Interviewer: The target is an ester cyclase from Actinomycetes: MLATQIHQRQWKAVEKYDWEDMRSLYHPDYIYTDNTGTQFPETDTPVAVMRHLHTAFPDVRFSYQDFHSGKADTVSVVEVVCRGTHLGPLGDIPPTGRTVVSHACHVIEVRDRLIYRERDYFDTLSILRQIGAASGR

The starting nanobody, numbered sequentially along its chain, is: QWQLVESGGGLVQAGGSLRLSCTASGFTLEDQNMGWYRQTAGNEREWVAFIIVNGRTVYADSVKGRFTISRDNAKNTVYLQMNSLKPEDTAVYYCATQDRRDVEGPDYWGQGTPVTVSS

In silico complex, binder last:
Amino acid sequence: MLATQIHQRQWKAVEKYDWEDMRSLYHPDYIYTDNTGTQFPETDTPVAVMRHLHTAFPDVRFSYQDFHSGKADTVSVVEVVCRGTHLGPLGDIPPTGRTVVSHACHVIEVRDRLIYRERDYFDTLSILRQIGAASGR
Amino acid sequence: QWQLVESGGGLVQAGGSLRLSCTASGFTLEDQNMGWYRQTAGNEREWVAFIIVNGRTVYADSVKGRFTISRDNAKNTVYLQMNSLKPEDTAVYYCATQDRRDVEGPDYWGQGTPVTVSS
């Protein structure tokens, strides 16, 4: 199974809230790296992250650009635009009702037809500014 | 052309009730998430109530238990039932939406309907 095919299945599971299908995609030695470079080895981390996202932004929607393959089709990259309304707690920040539009670069590496590495790149400061929680506003 | 038109605002005594309407044209309101917002002079618009396509409703703390958002798909209209009104509810009320098929697309706002709650 090509890395881009596994990547598309992951995002379809996210859109459908299909956490069982999503959990089935991860390698036992999986590591998630967040946008700060912090690593999380637990295979349930991606489901927990998506559940937290839906708590803060219960109307969240995604727009995907093309999935790009690399490294002999073992790596897949997608640019994602995420939109939601801040209607639930985001960490310690109570809901503001403000709209957020966030751009992310999402990368997976596949081994043994499973997601072996996952990396997220997005701008936390942009999100905080859009909800009015960034200093210097 | 997507348009929203609010109505039902006016002058009401504290403790009274009003029902605001927001009628959509150019799109099917049932397919979109809809919000009510309000604005007082010199302040930013603040969120009041929100209804998601799945029917879930969410309210700002200041209006919970007093305000109810609902929709009538046959009339392509969203409502804000405002009960137990207080002078601090005085504002211009706006409805807003966004095309769910166009994640980066603009928000659409109505022109607003003024509500005055007198003591």

Designer: Every structure and binding effect here is computed rather than measured.

Interviewer: In the binder's CDR3, Gly105 makes a backbone hydrogen bond to target Arg83. How would binding shift with p.Gly105Lys?

Designer: It would likely weaken sharply, and no reliable pose emerges. The loop may need glycine's small size or flexibility to make that bond.

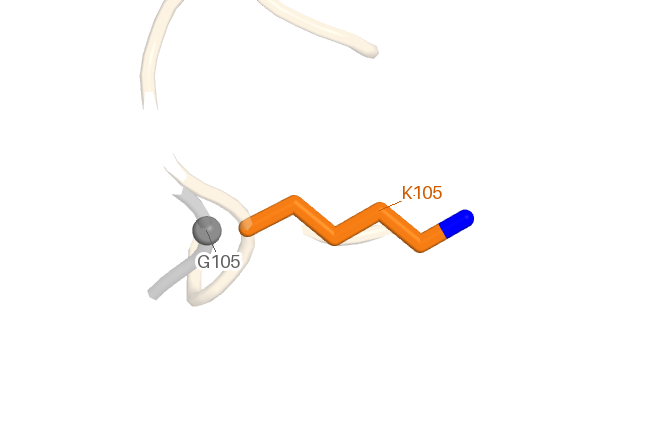
The p.Gly105Lys site, with the old residue gray and the new one orange; target residues, blue in other close-ups, are too distant to appear. Dashes in these pictures mark polar contacts in a single prediction; some don't hold up in repeat predictions, and the text doesn't count them.

Interviewer: Does p.Gly105Tyr, at the same Arg83 contact with the target, hurt or help?

Designer: It is predicted to hurt badly, again leaving the pose uncertain. Two quite different side chains fare alike, which suggests that losing glycine is itself the problem.

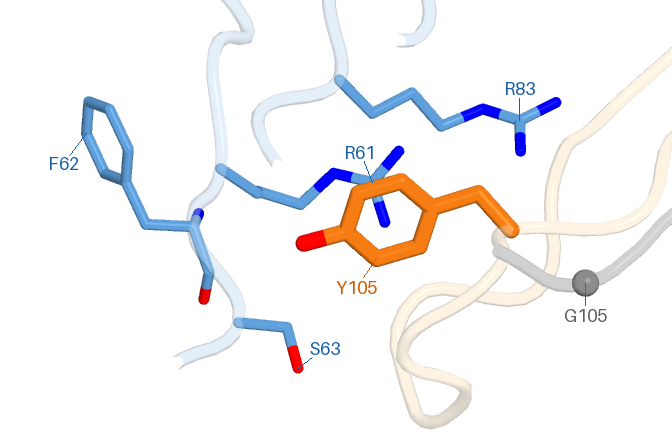
The p.Gly105Tyr mutant overlaid on the starting pose, beside target Arg61, Phe62, Ser63 and Arg83.

Interviewer: Binder Asp107, also in CDR3, forms a salt bridge with target Arg83. Should p.Asp107Lys be considered a gain-of-binding mutant?

Designer: No, a large loss is predicted, with no dependable placement. Reversing the charge probably turns attraction to the arginine into repulsion.

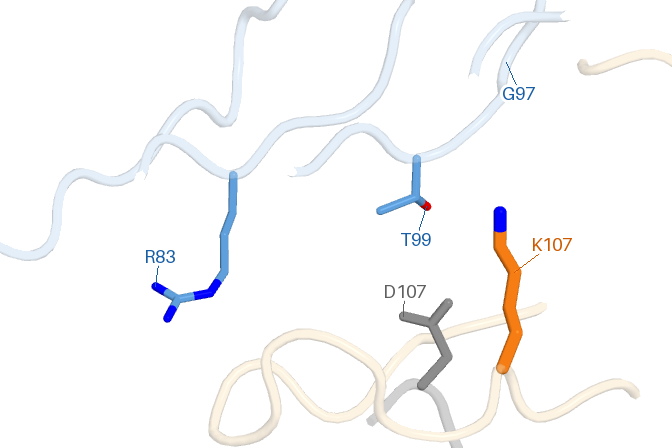
The p.Asp107Lys substitution with target Arg83, Gly97 and Thr99.

Interviewer: CDR3's Gln98 hydrogen-bonds to target Arg61 and rests against Arg83. What happens if the binder takes on p.Gln98Asn?

Designer: Binding would probably strengthen, so this mutant becomes the parent for what follows. The shorter amide stays against Arg83 but loses the bond to Arg61, so the contacts alone don't explain the gain.

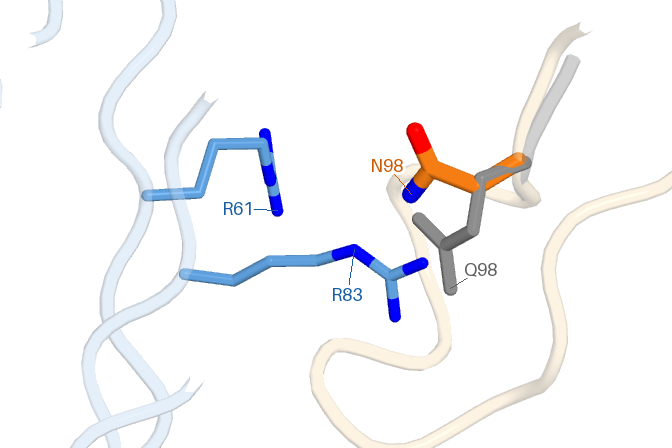
The p.Gln98Asn substitution with target Arg61 and Arg83.

Interviewer: In CDR1, Asn33 only grazes target Asp59. Does p.Asn33Tyr hurt or help?

Designer: It hurts greatly in the prediction, and the binder finds no convincing pose. There may be too little room for an aromatic ring.

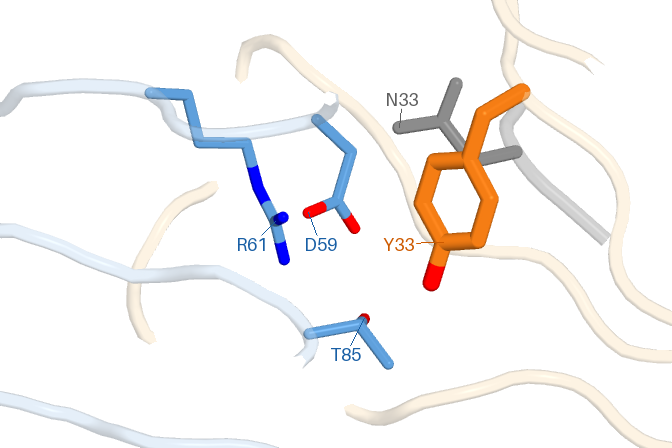
The p.Asn33Tyr substitution with target Asp59, Arg61 and Thr85.

Interviewer: CDR2's Phe50 lies against target Asp59, Thr85 and Leu87. Does p.Phe50Glu count as a gain?

Designer: No, it is expected to lose much of its binding, and its pose is unresolved. Removing a hydrophobic ring while bringing a negative charge near Asp59 is probably costly on both counts.

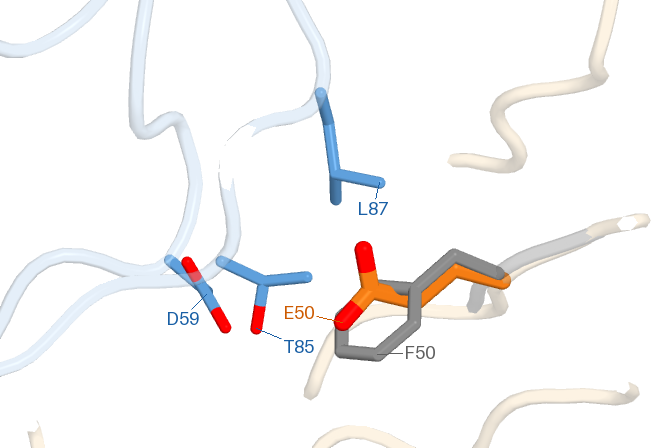
The p.Phe50Glu mutant overlaid on the parent's pose, with target Asp59, Thr85 and Leu87.

Interviewer: Arg56, also in CDR2, leans on target Pro58. How would binding respond to p.Arg56Leu?

Designer: It would probably not shift, so the parent stays. Leucine only brushes Pro58, suggesting that neither arginine's contact nor its charge contributes much.

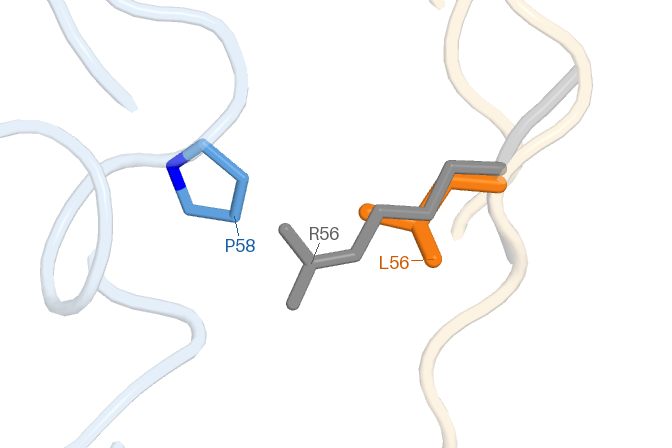
The p.Arg56Leu substitution with target Pro58.

Interviewer: CDR3's Arg100 touches target Arg61 and makes a backbone hydrogen bond to it, bringing two positive charges close. Does p.Arg100Tyr hurt or help?

Designer: Neither, by the prediction. Tyrosine keeps the packing and backbone bond without the like charge, and binder Asn98 gains a hydrogen bond to Arg61. Those changes look favorable, yet they bring no clear benefit, and the parent keeps Arg100.

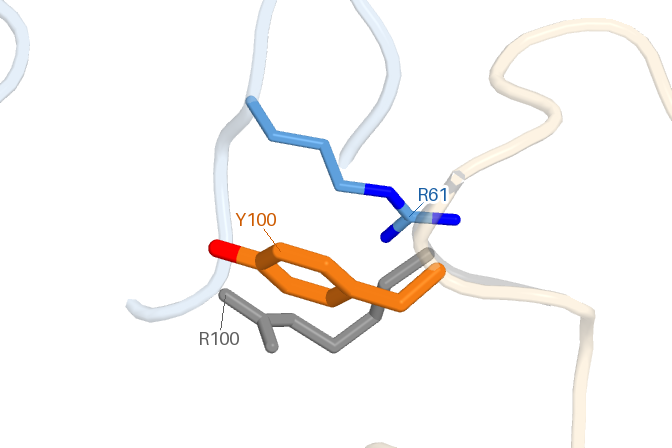
The p.Arg100Tyr substitution with target Arg61.

Interviewer: Back at binder Arg56, against target Pro58, is p.Arg56Lys a gain-of-binding substitution?

Designer: No, it is modelled as neutral and isn't kept. Lysine retains the charge and makes only glancing contact with Pro58. Since leucine does equally well, charge seems unimportant here.

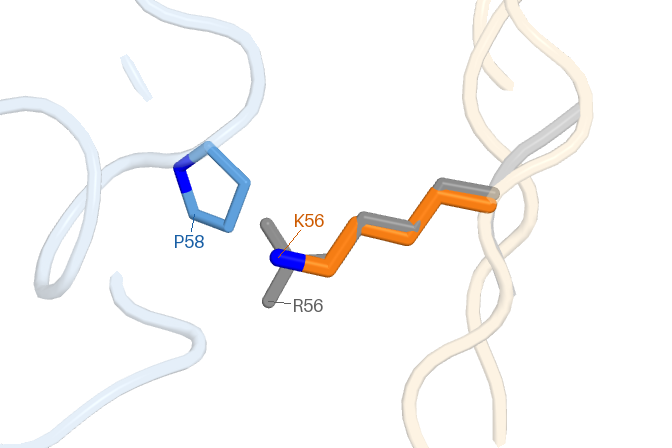
The p.Arg56Lys substitution with target Pro58.

Interviewer: The parent's Asn98 rests against target Arg83. How would p.Asn98His change binding?

Designer: Probably very little, so asparagine stays. Histidine keeps that contact and adds a hydrogen bond to Arg83. Binder Val103 also reaches target Phe62, while binder Arg100 stops packing against target Arg61. These gains and losses may cancel.

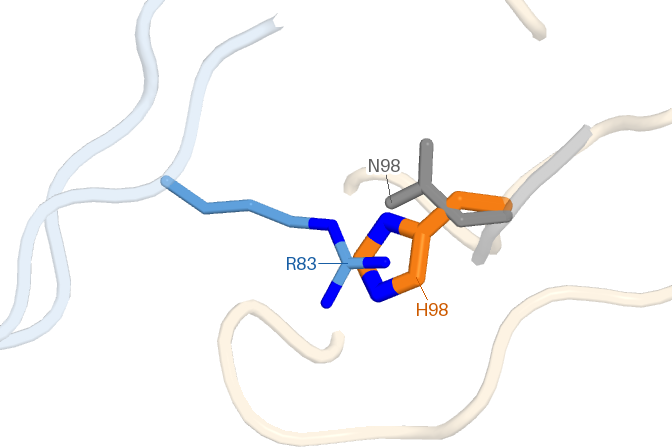
The p.Asn98His substitution with target Arg83.

Interviewer: Say whether p.Arg56Phe, again at the contact with target Pro58, hurts or helps.

Designer: It is predicted to hurt severely, with no trustworthy pose. Arginine, leucine and lysine are all tolerated, so the broad, rigid ring is the likely difficulty.

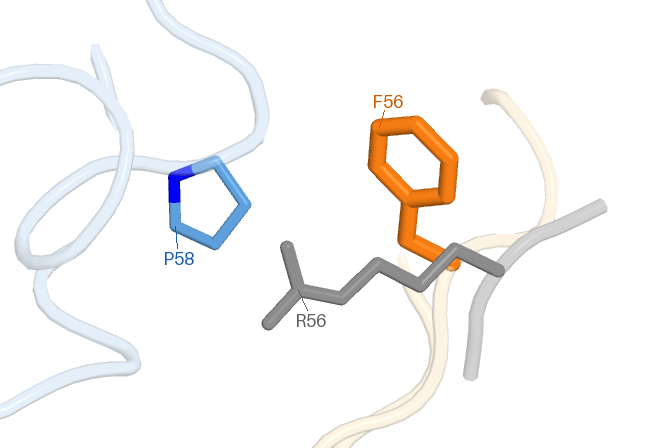
The p.Arg56Phe substitution with target Pro58.

Interviewer: Return to binder Arg100, alongside target Arg61. Should p.Arg100Gln be considered a gain?

Designer: No, predicted binding is about the same, and the parent stands. Like tyrosine, glutamine preserves the backbone bond and packing while removing the charge. Any repulsion between the two arginines apparently costs little.

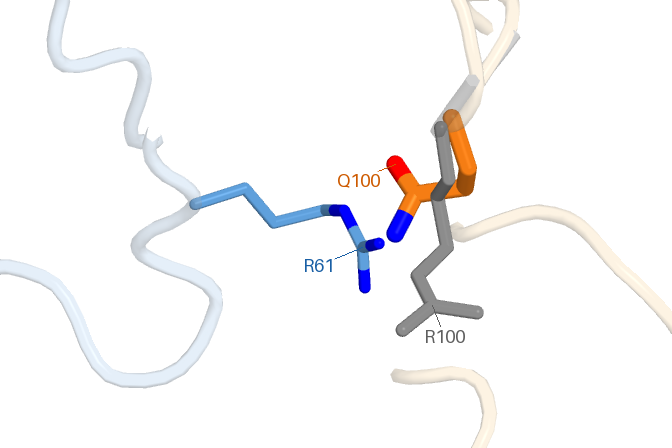
The p.Arg100Gln substitution with target Arg61.

Interviewer: CDR3's Glu104 sits against target Val81. How would binding shift with p.Glu104Tyr?

Designer: It would likely weaken. Tyrosine still meets Val81 and adds packing and a hydrogen bond with target His103, while binder Asn98 gains a bond to target Arg61. These contacts don't account for the loss, though glutamate's charge may suit this arginine-rich surface better.

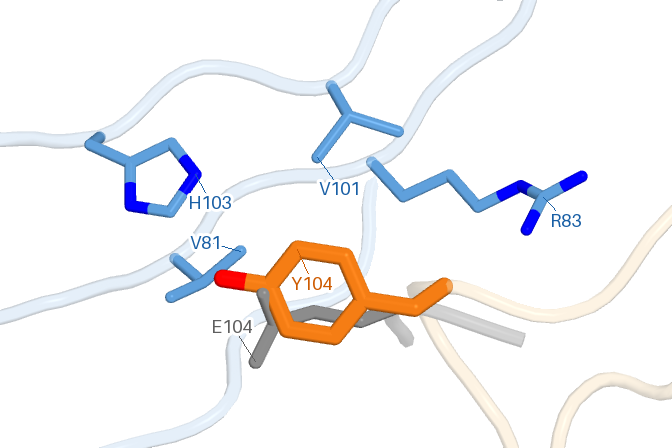
The p.Glu104Tyr substitution with target Val81, Arg83, Val101 and His103.

Interviewer: In CDR2, Val58 touches target Leu87. Does p.Val58Phe hurt or help?

Designer: It is predicted to help, and it joins p.Gln98Asn in the new parent. Phenylalanine spans target Leu87 and Pro58, while binder Arg56 loses its packing against that proline. The larger ring probably covers these two nonpolar loop residues more effectively.

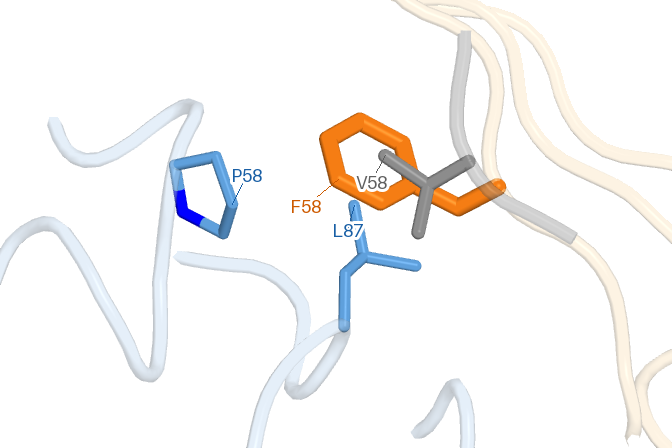
The p.Val58Phe substitution with target Pro58 and Leu87.

Interviewer: Binder Asn33 has only that faint contact with target Asp59. Is p.Asn33Phe a gain-of-binding mutant?

Designer: No, computed binding falls steeply, even though the ring lies against target Asp59 and Arg61, and binder Arg100 no longer has its charge near Arg61. Together with the tyrosine result, this suggests that a bulky aromatic fits poorly beside these charged residues.

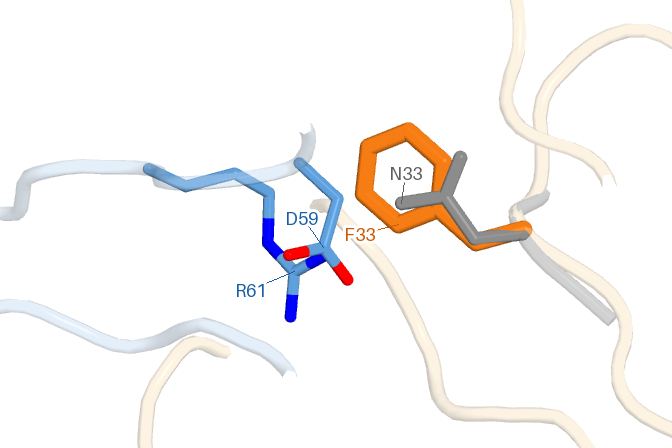
The p.Asn33Phe substitution with target Asp59 and Arg61.

Interviewer: CDR2's Ile52 rests on target Pro58. What would p.Ile52His do to binding?

Designer: It would likely weaken it drastically, and the complex can't be placed with confidence. A flat, polar ring is probably a poor replacement for a branched hydrophobic side chain against proline.

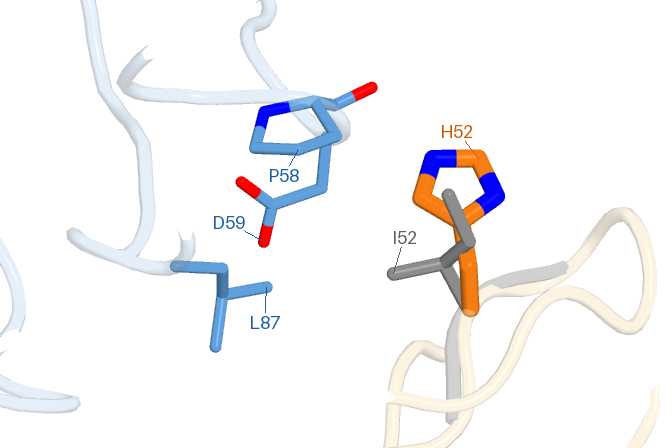
The p.Ile52His mutant overlaid on the parent's pose, with target Pro58, Asp59 and Leu87.

Interviewer: Which design comes out best overall?

Designer: The one carrying p.Val58Phe + p.Gln98Asn. It is predicted to bind far better than the start, with a confidently modelled interface. Its sequence is: QWQLVESGGGLVQAGGSLRLSCTASGFTLEDQNMGWYRQTAGNEREWVAFIIVNGRTFYADSVKGRFTISRDNAKNTVYLQMNSLKPEDTAVYYCATNDRRDVEGPDYWGQGTPVTVSS

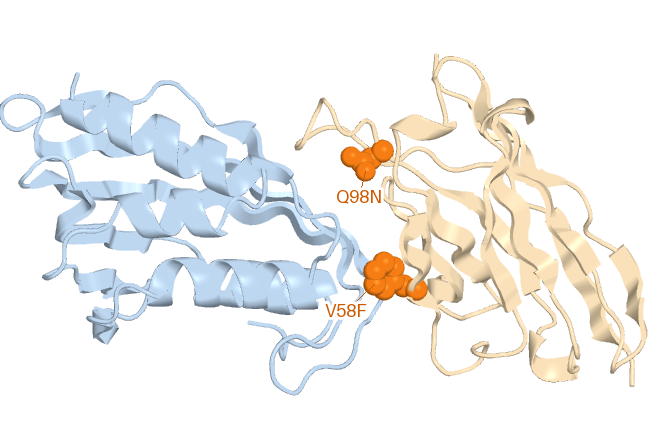
The whole final complex, with the target pale blue, the binder pale orange and the side chains from p.Val58Phe + p.Gln98Asn as orange spheres.

Interviewer: So what does this target want from a binder?

Designer: On the target's loops, the predictions favor hydrophobic cover. Binder Trp47, Phe50 and Phe58 gather around target Leu87, and binder Ile52 and Phe58 cover target Pro58. Nearby, framework Tyr37 hydrogen-bonds to the backbone of target Gly97, and framework Glu44 pairs with target Arg98, though no mutant tests the framework contacts.

On the target's strands, they favor a CDR3 arranged around target Arg83, with glycine at binder position 105 for the backbone bond, aspartate at 107 for the salt bridge, and asparagine or histidine at 98. Binder Val103 adds packing and another backbone bond. Glutamate is preferred to tyrosine at 104, where in the final model it touches target Val81 and hydrogen-bonds to target His103.

Binder positions 56 and 100 allow some variety. The predictions argue against aromatic rings at 33 or 56, large side chains at 105, a positive charge at 107, and charged or polar replacements at 50 and 52. Extra contacts alone are no assurance of better predicted binding.